Scientist: The target is a glyoxalase/bleomycin resistance protein/dioxygenase from Pseudomonadota.

Target sequence: MLVPPGFHTVTPYLVVDGAARLIDFLVQGLGGSEELRHVDGDIVAHAQVRLGDSMLMLCDATPAWPATPCALYLYVDDADAAMARAVAAGATVIMEVGDKPYGDRQGGVRDPGGNVWWLSQRLVDGPY

Starting minibinder: SKFIVTIIFNPDKEHDEGYINALEVLRNNMPKEVVEIAEYAAEVIKAGKELTEEDYESYEDLGYEVKVKKLSDNRVSVSIKKIR

Structure prediction before any mutation:
Amino acid sequence: MLVPPGFHTVTPYLVVDGAARLIDFLVQGLGGSEELRHVDGDIVAHAQVRLGDSMLMLCDATPAWPATPCALYLYVDDADAAMARAVAAGATVIMEVGDKPYGDRQGGVRDPGGNVWWLSQRLVDGPY
Amino acid sequence: SKFIVTIIFNPDKEHDEGYINALEVLRNNMPKEVVEIAEYAAEVIKAGKELTEEDYESYEDLGYEVKVKKLSDNRVSVSIKKIR
Repeated sequence: MLVPPGFHTVTPYLVVDGAARLIDFLVQGLGGSEELRHVDGDIVAHAQVRLGDSMLMLCDATPAWPATPCALYLYVDDADAAMARAVAAGATVIMEVGDKPYGDRQGGVRDPGGNVWWLSQRLVDGPY
Repeated sequence: SKFIVTIIFNPDKEHDEGYINALEVLRNNMPKEVVEIAEYAAEVIKAGKELTEEDYESYEDLGYEVKVKKLSDNRVSVSIKKIR
């Protein structure tokens, strides 16, 4: 099995209305690094943003491939700081940050593209 | 047709995996001139030099515009626009 360098076997592909705005949020709000953007006419045909050790691919929705909101788990060093940063960049809170019984300090936001992000800080070493 | 392609890389990294992947995407999906411009621009920037209009004048005759921006995180953005 061949996986491109810097990708994983499962790699998120986000299809959203307003991909350019979502890229700004990924960079400013979640600390991502934009690596590639292909604009065709007035839409983002393809883009790649690195977030930690993972690649996110994304594009603008089209009639053939309509917007498909999803939910993603993002492990962070500091859940409170990550929540504040995401909100400052335009996310809305869907779950306030708090300690969870499964050993995480976690909050949830919705990004400008309609996707859910669980921002989760592991408080214990080891499995769930 | 008209398009803009932007690649962003760290010129101080010898093996920037993101840059290598971005070039492969361009080779598979874009006209060869886009790859040629991207590789040449990266080579010049990694050598510590600046691109000049003379560096890509022949590509301008083919309808390409090239912009280079230095980013605050020590990375460089190279944008290649096809205007006709």

All structures here are computed, so every effect on binding is a prediction rather than a measurement.

The first step changes the binder's V to I at position 25 and R to Q at position 75. V25 rests against target L36, and R75 hydrogen-bonds to the backbone of target E34. What happens?

Colleague: The variant ranks worse, so the start remains our reference, the design to beat. No reliable bound arrangement emerges. Glutamine may be too short to replace arginine, but either mutation could be responsible.

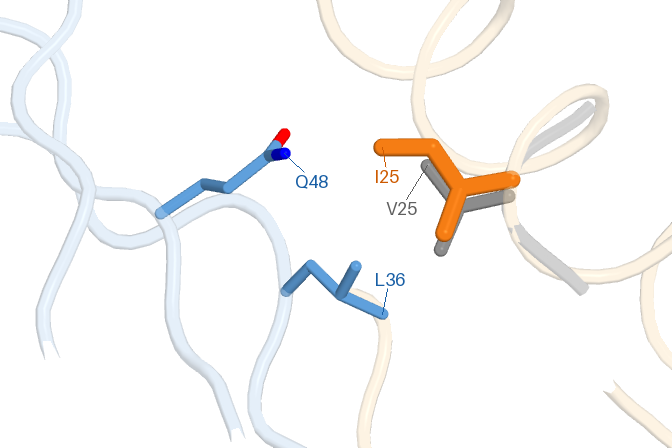
V to I at position 25, with the old side chain gray, the new one orange, and target L36 and Q48 blue. Dashes in these pictures mark polar contacts in a single prediction; the text goes by what most predictions agree on, which may be fewer bonds.

Scientist: What about I to G at position 8? In the binder's first strand, I8 packs against target E34 and shares a backbone hydrogen bond with E35.

Colleague: That is computed to be unfavorable, and the binder's placement becomes uncertain. Glycine removes the side chain and adds flexibility, which this sequence apparently cannot afford.

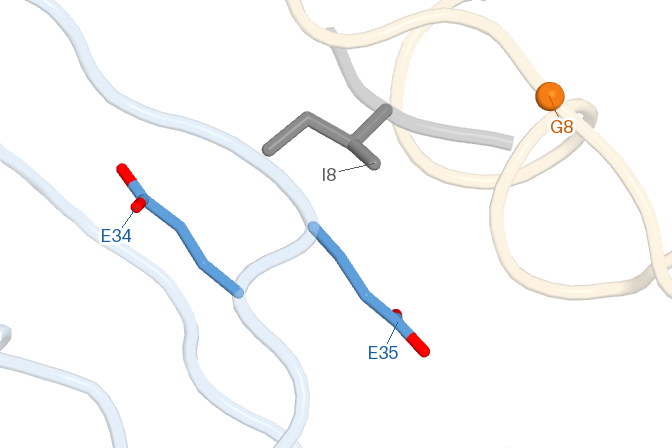
I to G at position 8, overlaid on the reference pose beside target E34 and E35.

Scientist: Next come T to D at position 6 and M to Q at position 30. T6 pairs its backbone with target R37, while M30, in a loop, leans on target H38.

Colleague: Together they rank far worse, with no dependable pose. Aspartate is a poor strand former and glutamine is more polar than methionine, so both the pairing and the packing may suffer.

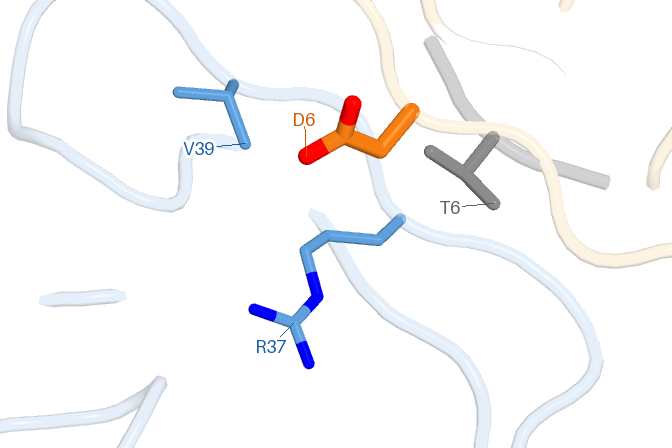
T to D at position 6, with target R37 and V39.

Scientist: And K to F at position 2? That loop lysine only grazes target D40 and G41.

Colleague: Predicted binding is about the same, and the reference stays. F2 makes a backbone hydrogen bond with target G41. Such a bond needs no aromatic ring, which may be why phenylalanine offers no advantage.

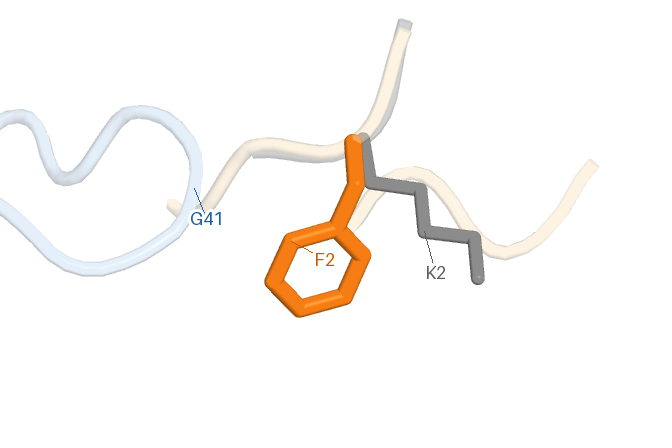
K to F at position 2, beside target G41.

Scientist: Suppose we combine T to W at position 6 with G to N at position 18. T6 has its backbone bond to target R37, and G18, in the first helix, brushes target E35.

Colleague: The pair is predicted to impair binding, and the contacts cannot be read reliably. Threonine's branched side chain favors a strand, so losing it could matter, as could adding bulk where glycine sat.

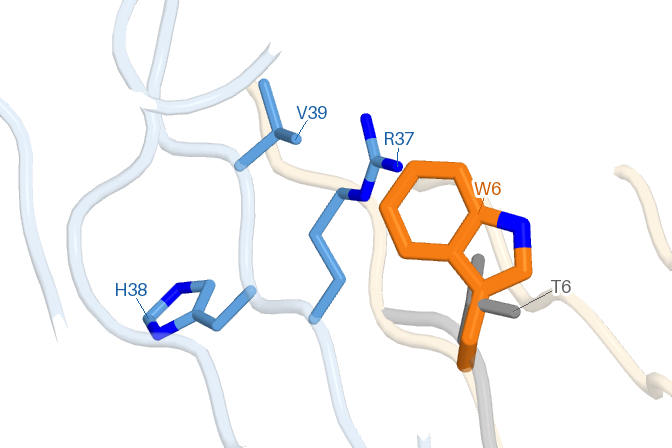
T to W at position 6, overlaid on the reference pose near target R37, H38 and V39.

Scientist: How about T to Q at position 6 with R to H at position 75? The old residues bond to the target backbone at R37 and E34, respectively.

Colleague: This variant is far less likely to bind, by the model, and finds no convincing pose. Histidine lacks arginine's reach and glutamine lacks threonine's branching, but their effects cannot be separated here.

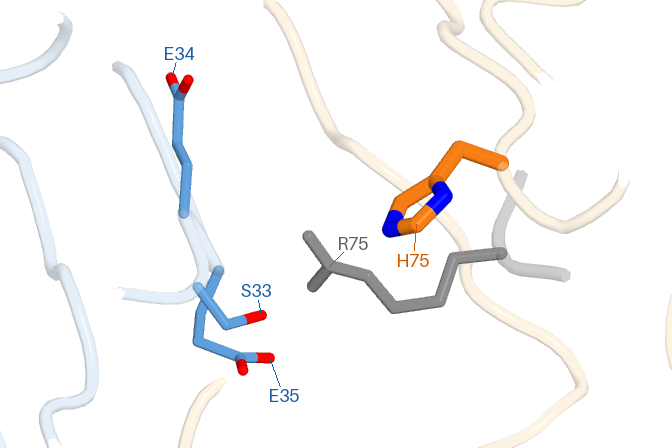
R to H at position 75, with target S33, E34 and E35.

Scientist: The next step is N to Y at position 21. This helix residue lies against target F7 and hydrogen-bonds to Q48.

Colleague: It ranks far worse, leaving the start as the reference. The binder has no clear placement. A plausible reading is that a site suited to a small amide cannot accommodate a large ring.

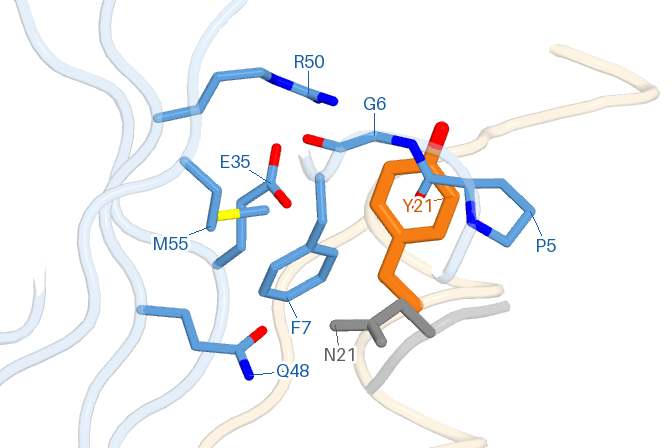
N to Y at position 21, among target P5, G6, F7, E35, Q48, R50 and M55.

Scientist: Now take I to E at position 4 with I to G at position 8. I4 pairs its backbone with target V39, while I8 pairs with target E35 and touches E34.

Colleague: The combination is predicted to improve binding and becomes the reference. Both backbone bonds persist. Binder E17 gains a hydrogen bond to the backbone of target G6, although binder D16 now sits near the similarly charged target E35.

Since G8 alone ranks worse, E4 makes the difference in that background. Its negative charge might suit nearby target R37, but the contacts show no salt bridge and do not explain the gain.

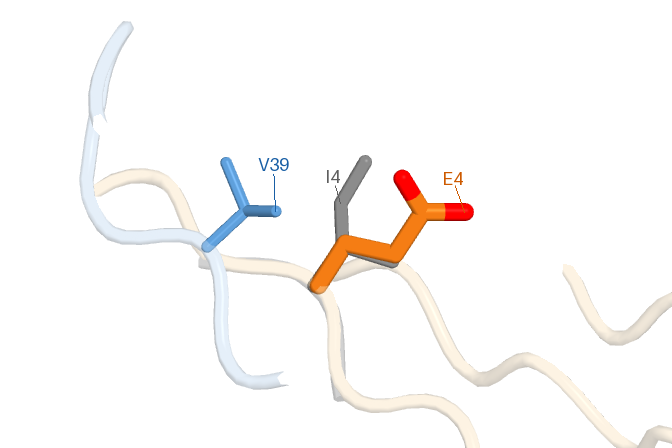
I to E at position 4, beside target V39.

Scientist: From that reference, what does E to N at position 4 do? E4 holds the backbone bond to target V39.

Colleague: It is computed to be strongly unfavorable, with no trustworthy complex, so E4 stays. Asparagine has neither glutamate's charge nor isoleucine's preference for strands, which may leave this pairing poorly supported.

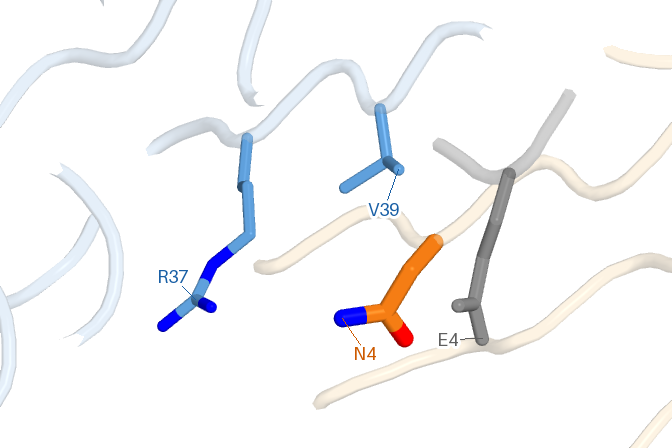
E to N at position 4, overlaid on the reference pose with target R37 and V39.

Scientist: Consider T to W at position 6 with D to Y at position 16. T6 pairs with target R37, and D16 is the loop aspartate close to target E35.

Colleague: That ranks far worse, and the pose is unresolved. Any relief of charge repulsion seems to be outweighed. Every replacement of T6 so far accompanies a loss, though always alongside another mutation.

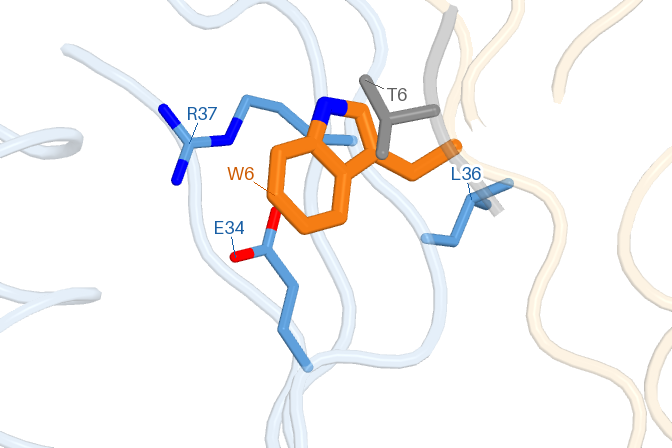
T to W at position 6, with target E34, L36 and R37.

Scientist: What about Y to L at position 19 and M to F at position 30? Y19, in the helix, has no consistent target contact, and M30 touches target H38.

Colleague: This design is more likely to bind, by the model, and both mutations enter the reference. L19 still lacks a steady contact, while F30 packs against H38. Hydrogen bonds from binder K2 to target G41 and binder E17 to target G6 drop out. An aromatic ring may fit the histidine better, but L19 could also help through the binder's own fold.

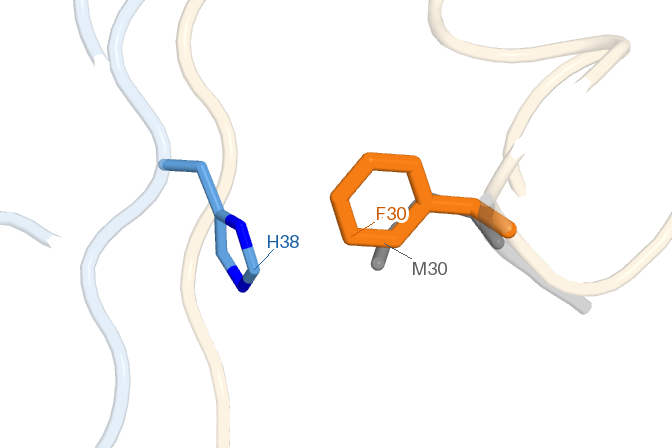
M to F at position 30, beside target H38.

Scientist: Take G to E at position 8 with N to F at position 21. G8 pairs its backbone with target E35, while N21 touches target F7 and hydrogen-bonds to Q48.

Colleague: The variant ranks far worse, and the reference stands. No reliable pose emerges. Like tyrosine, phenylalanine may be too bulky at 21, while glutamate at 8 could be repelled by target E34 and E35. Either could account for the loss.

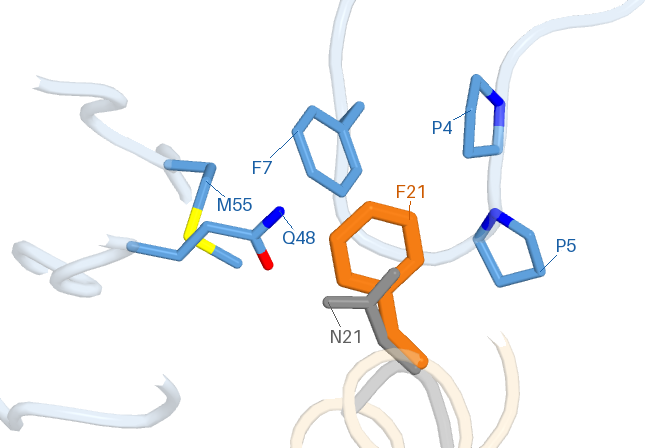
N to F at position 21, overlaid on the reference pose among target P4, P5, F7, Q48 and M55.

Scientist: Then come S to D at position 1 and A to S at position 22. The terminal S1 just reaches target D40, and the helical A22 lightly touches target E35.

Colleague: The ranking is essentially unchanged, so neither is kept. D1 has no stable contact, S22 hydrogen-bonds to the backbone of E35, and binder D16 is no longer close to that glutamate. These apparent gains may be offset by the cost of taking water away from a hydroxyl.

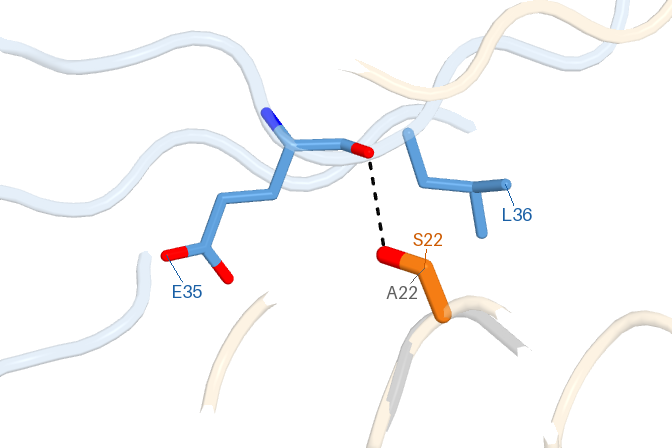
A to S at position 22, with target E35 and L36.

Scientist: And V to Q at position 5? This strand valine sits against target H38.

Colleague: It is predicted to impair binding severely, and no credible pose remains. Valine both favors a strand and offers a compact nonpolar surface. Flexible, polar glutamine probably serves neither role as well.

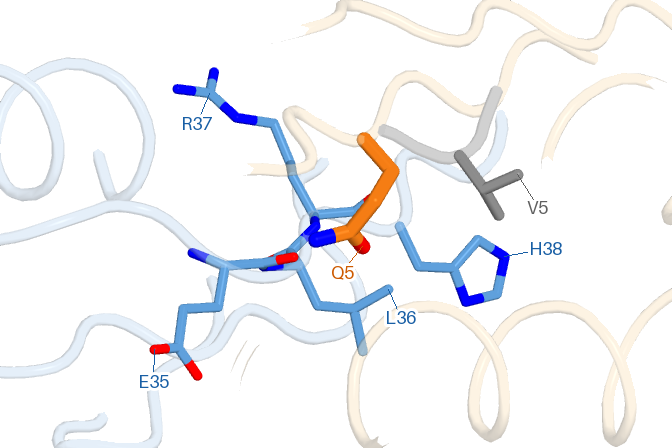
V to Q at position 5, overlaid on the reference pose with target E35, L36, R37 and H38.

Scientist: What does R to L at position 75 do? From the third strand, R75 contacts target S33 and hydrogen-bonds to the backbone of E34.

Colleague: The mutation is computed to be highly unfavorable, leaving the placement in doubt. Leucine's side chain cannot donate a hydrogen bond. Along with the glutamine and histidine variants, this suggests a need for arginine's long, positively charged donor.

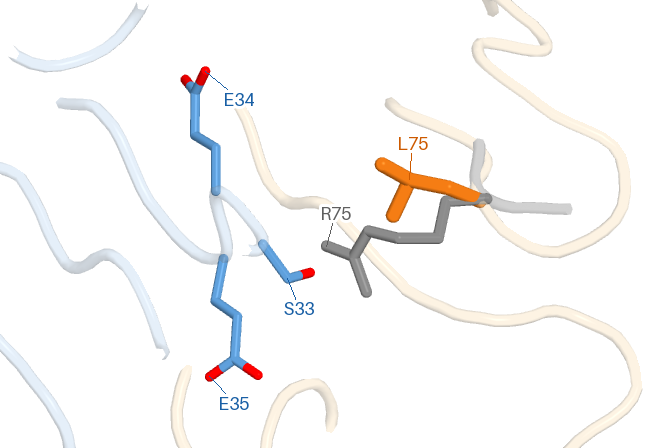
R to L at position 75, with target S33, E34 and E35.

Scientist: Next is V to Y at position 25, where the helix meets target L36.

Colleague: It ranks better and becomes the reference. Y25 packs against target L36, H38 and H46, and hydrogen-bonds to H38. Binder E17 touches target P5 and regains its bond to G6, while binder N21 trades its bond to target Q48 for the backbone of P5. Tyrosine probably covers surface beyond the reach of valine or isoleucine, while offering a polar group to histidine.

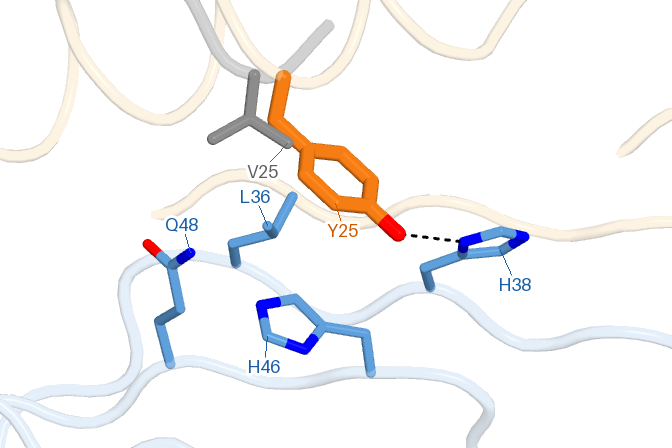
V to Y at position 25, among target L36, H38, H46 and Q48.

Scientist: How about N to S at position 21 with L to E at position 26? N21 bonds to the backbone of target P5, and L26, on the same helix, skims target L36.

Colleague: The pair ranks far worse and is not kept. The binder shifts, with S21 only grazing target P4 and E26 grazing target H46. Binder E17 loses its bond to target G6, and Y25 loses both its packing and its bond with target H38. A shorter side chain at 21, a new charge at 26, or both may unseat the helix.

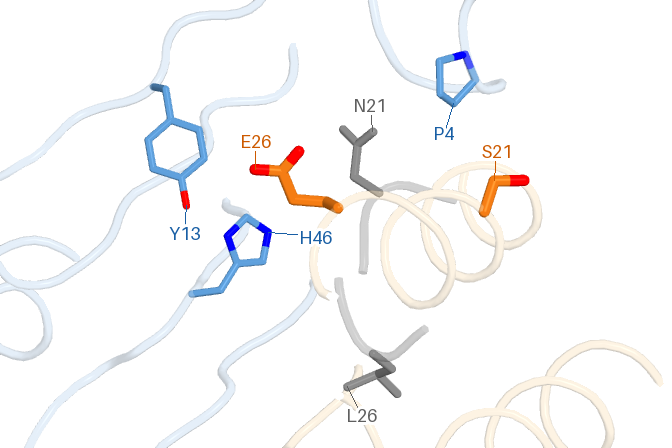
N to S at position 21 and L to E at position 26, with the old binder overlaid on the new pose near target P4, Y13 and H46.

Scientist: Which design ranks best overall?

Colleague: The one carrying E4, G8, L19, Y25 and F30. It ranks far better than the start, and its interface is predicted with confidence.

Final sequence: SKFEVTIGFNPDKEHDEGLINALEYLRNNFPKEVVEIAEYAAEVIKAGKELTEEDYESYEDLGYEVKVKKLSDNRVSVSIKKIR

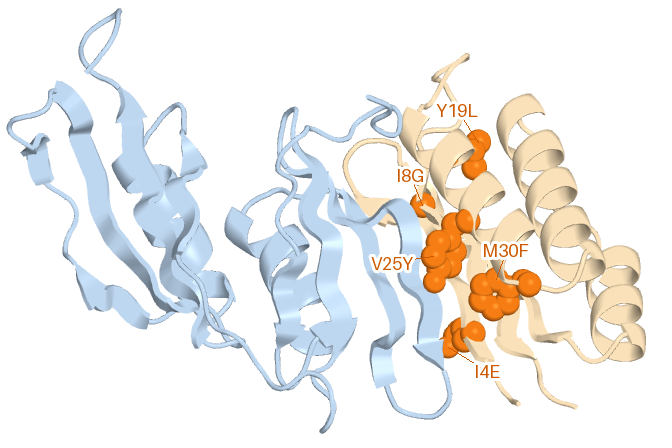
The final complex, with the target pale blue, the binder pale orange, and side chains that differ from the start as orange spheres.

Scientist: So what does this target want from a binder?

Colleague: The predictions favor a strand whose backbone at positions 2, 4, 6 and 8 pairs with target G41, V39, R37 and E35. They prefer glutamate at 4, nonpolar valine at 5 and probably threonine at 6, with glycine at 8 favored only alongside E4. Binder A22 and Y25 cover target L36, while aromatic Y25 and F30 meet target H38. Binder E17, N21 and R75 supply hydrogen bonds to the target backbone.

They disfavor asparagine at 4, glutamine at 5, bulky rings at 21 and losing the arginine at 75.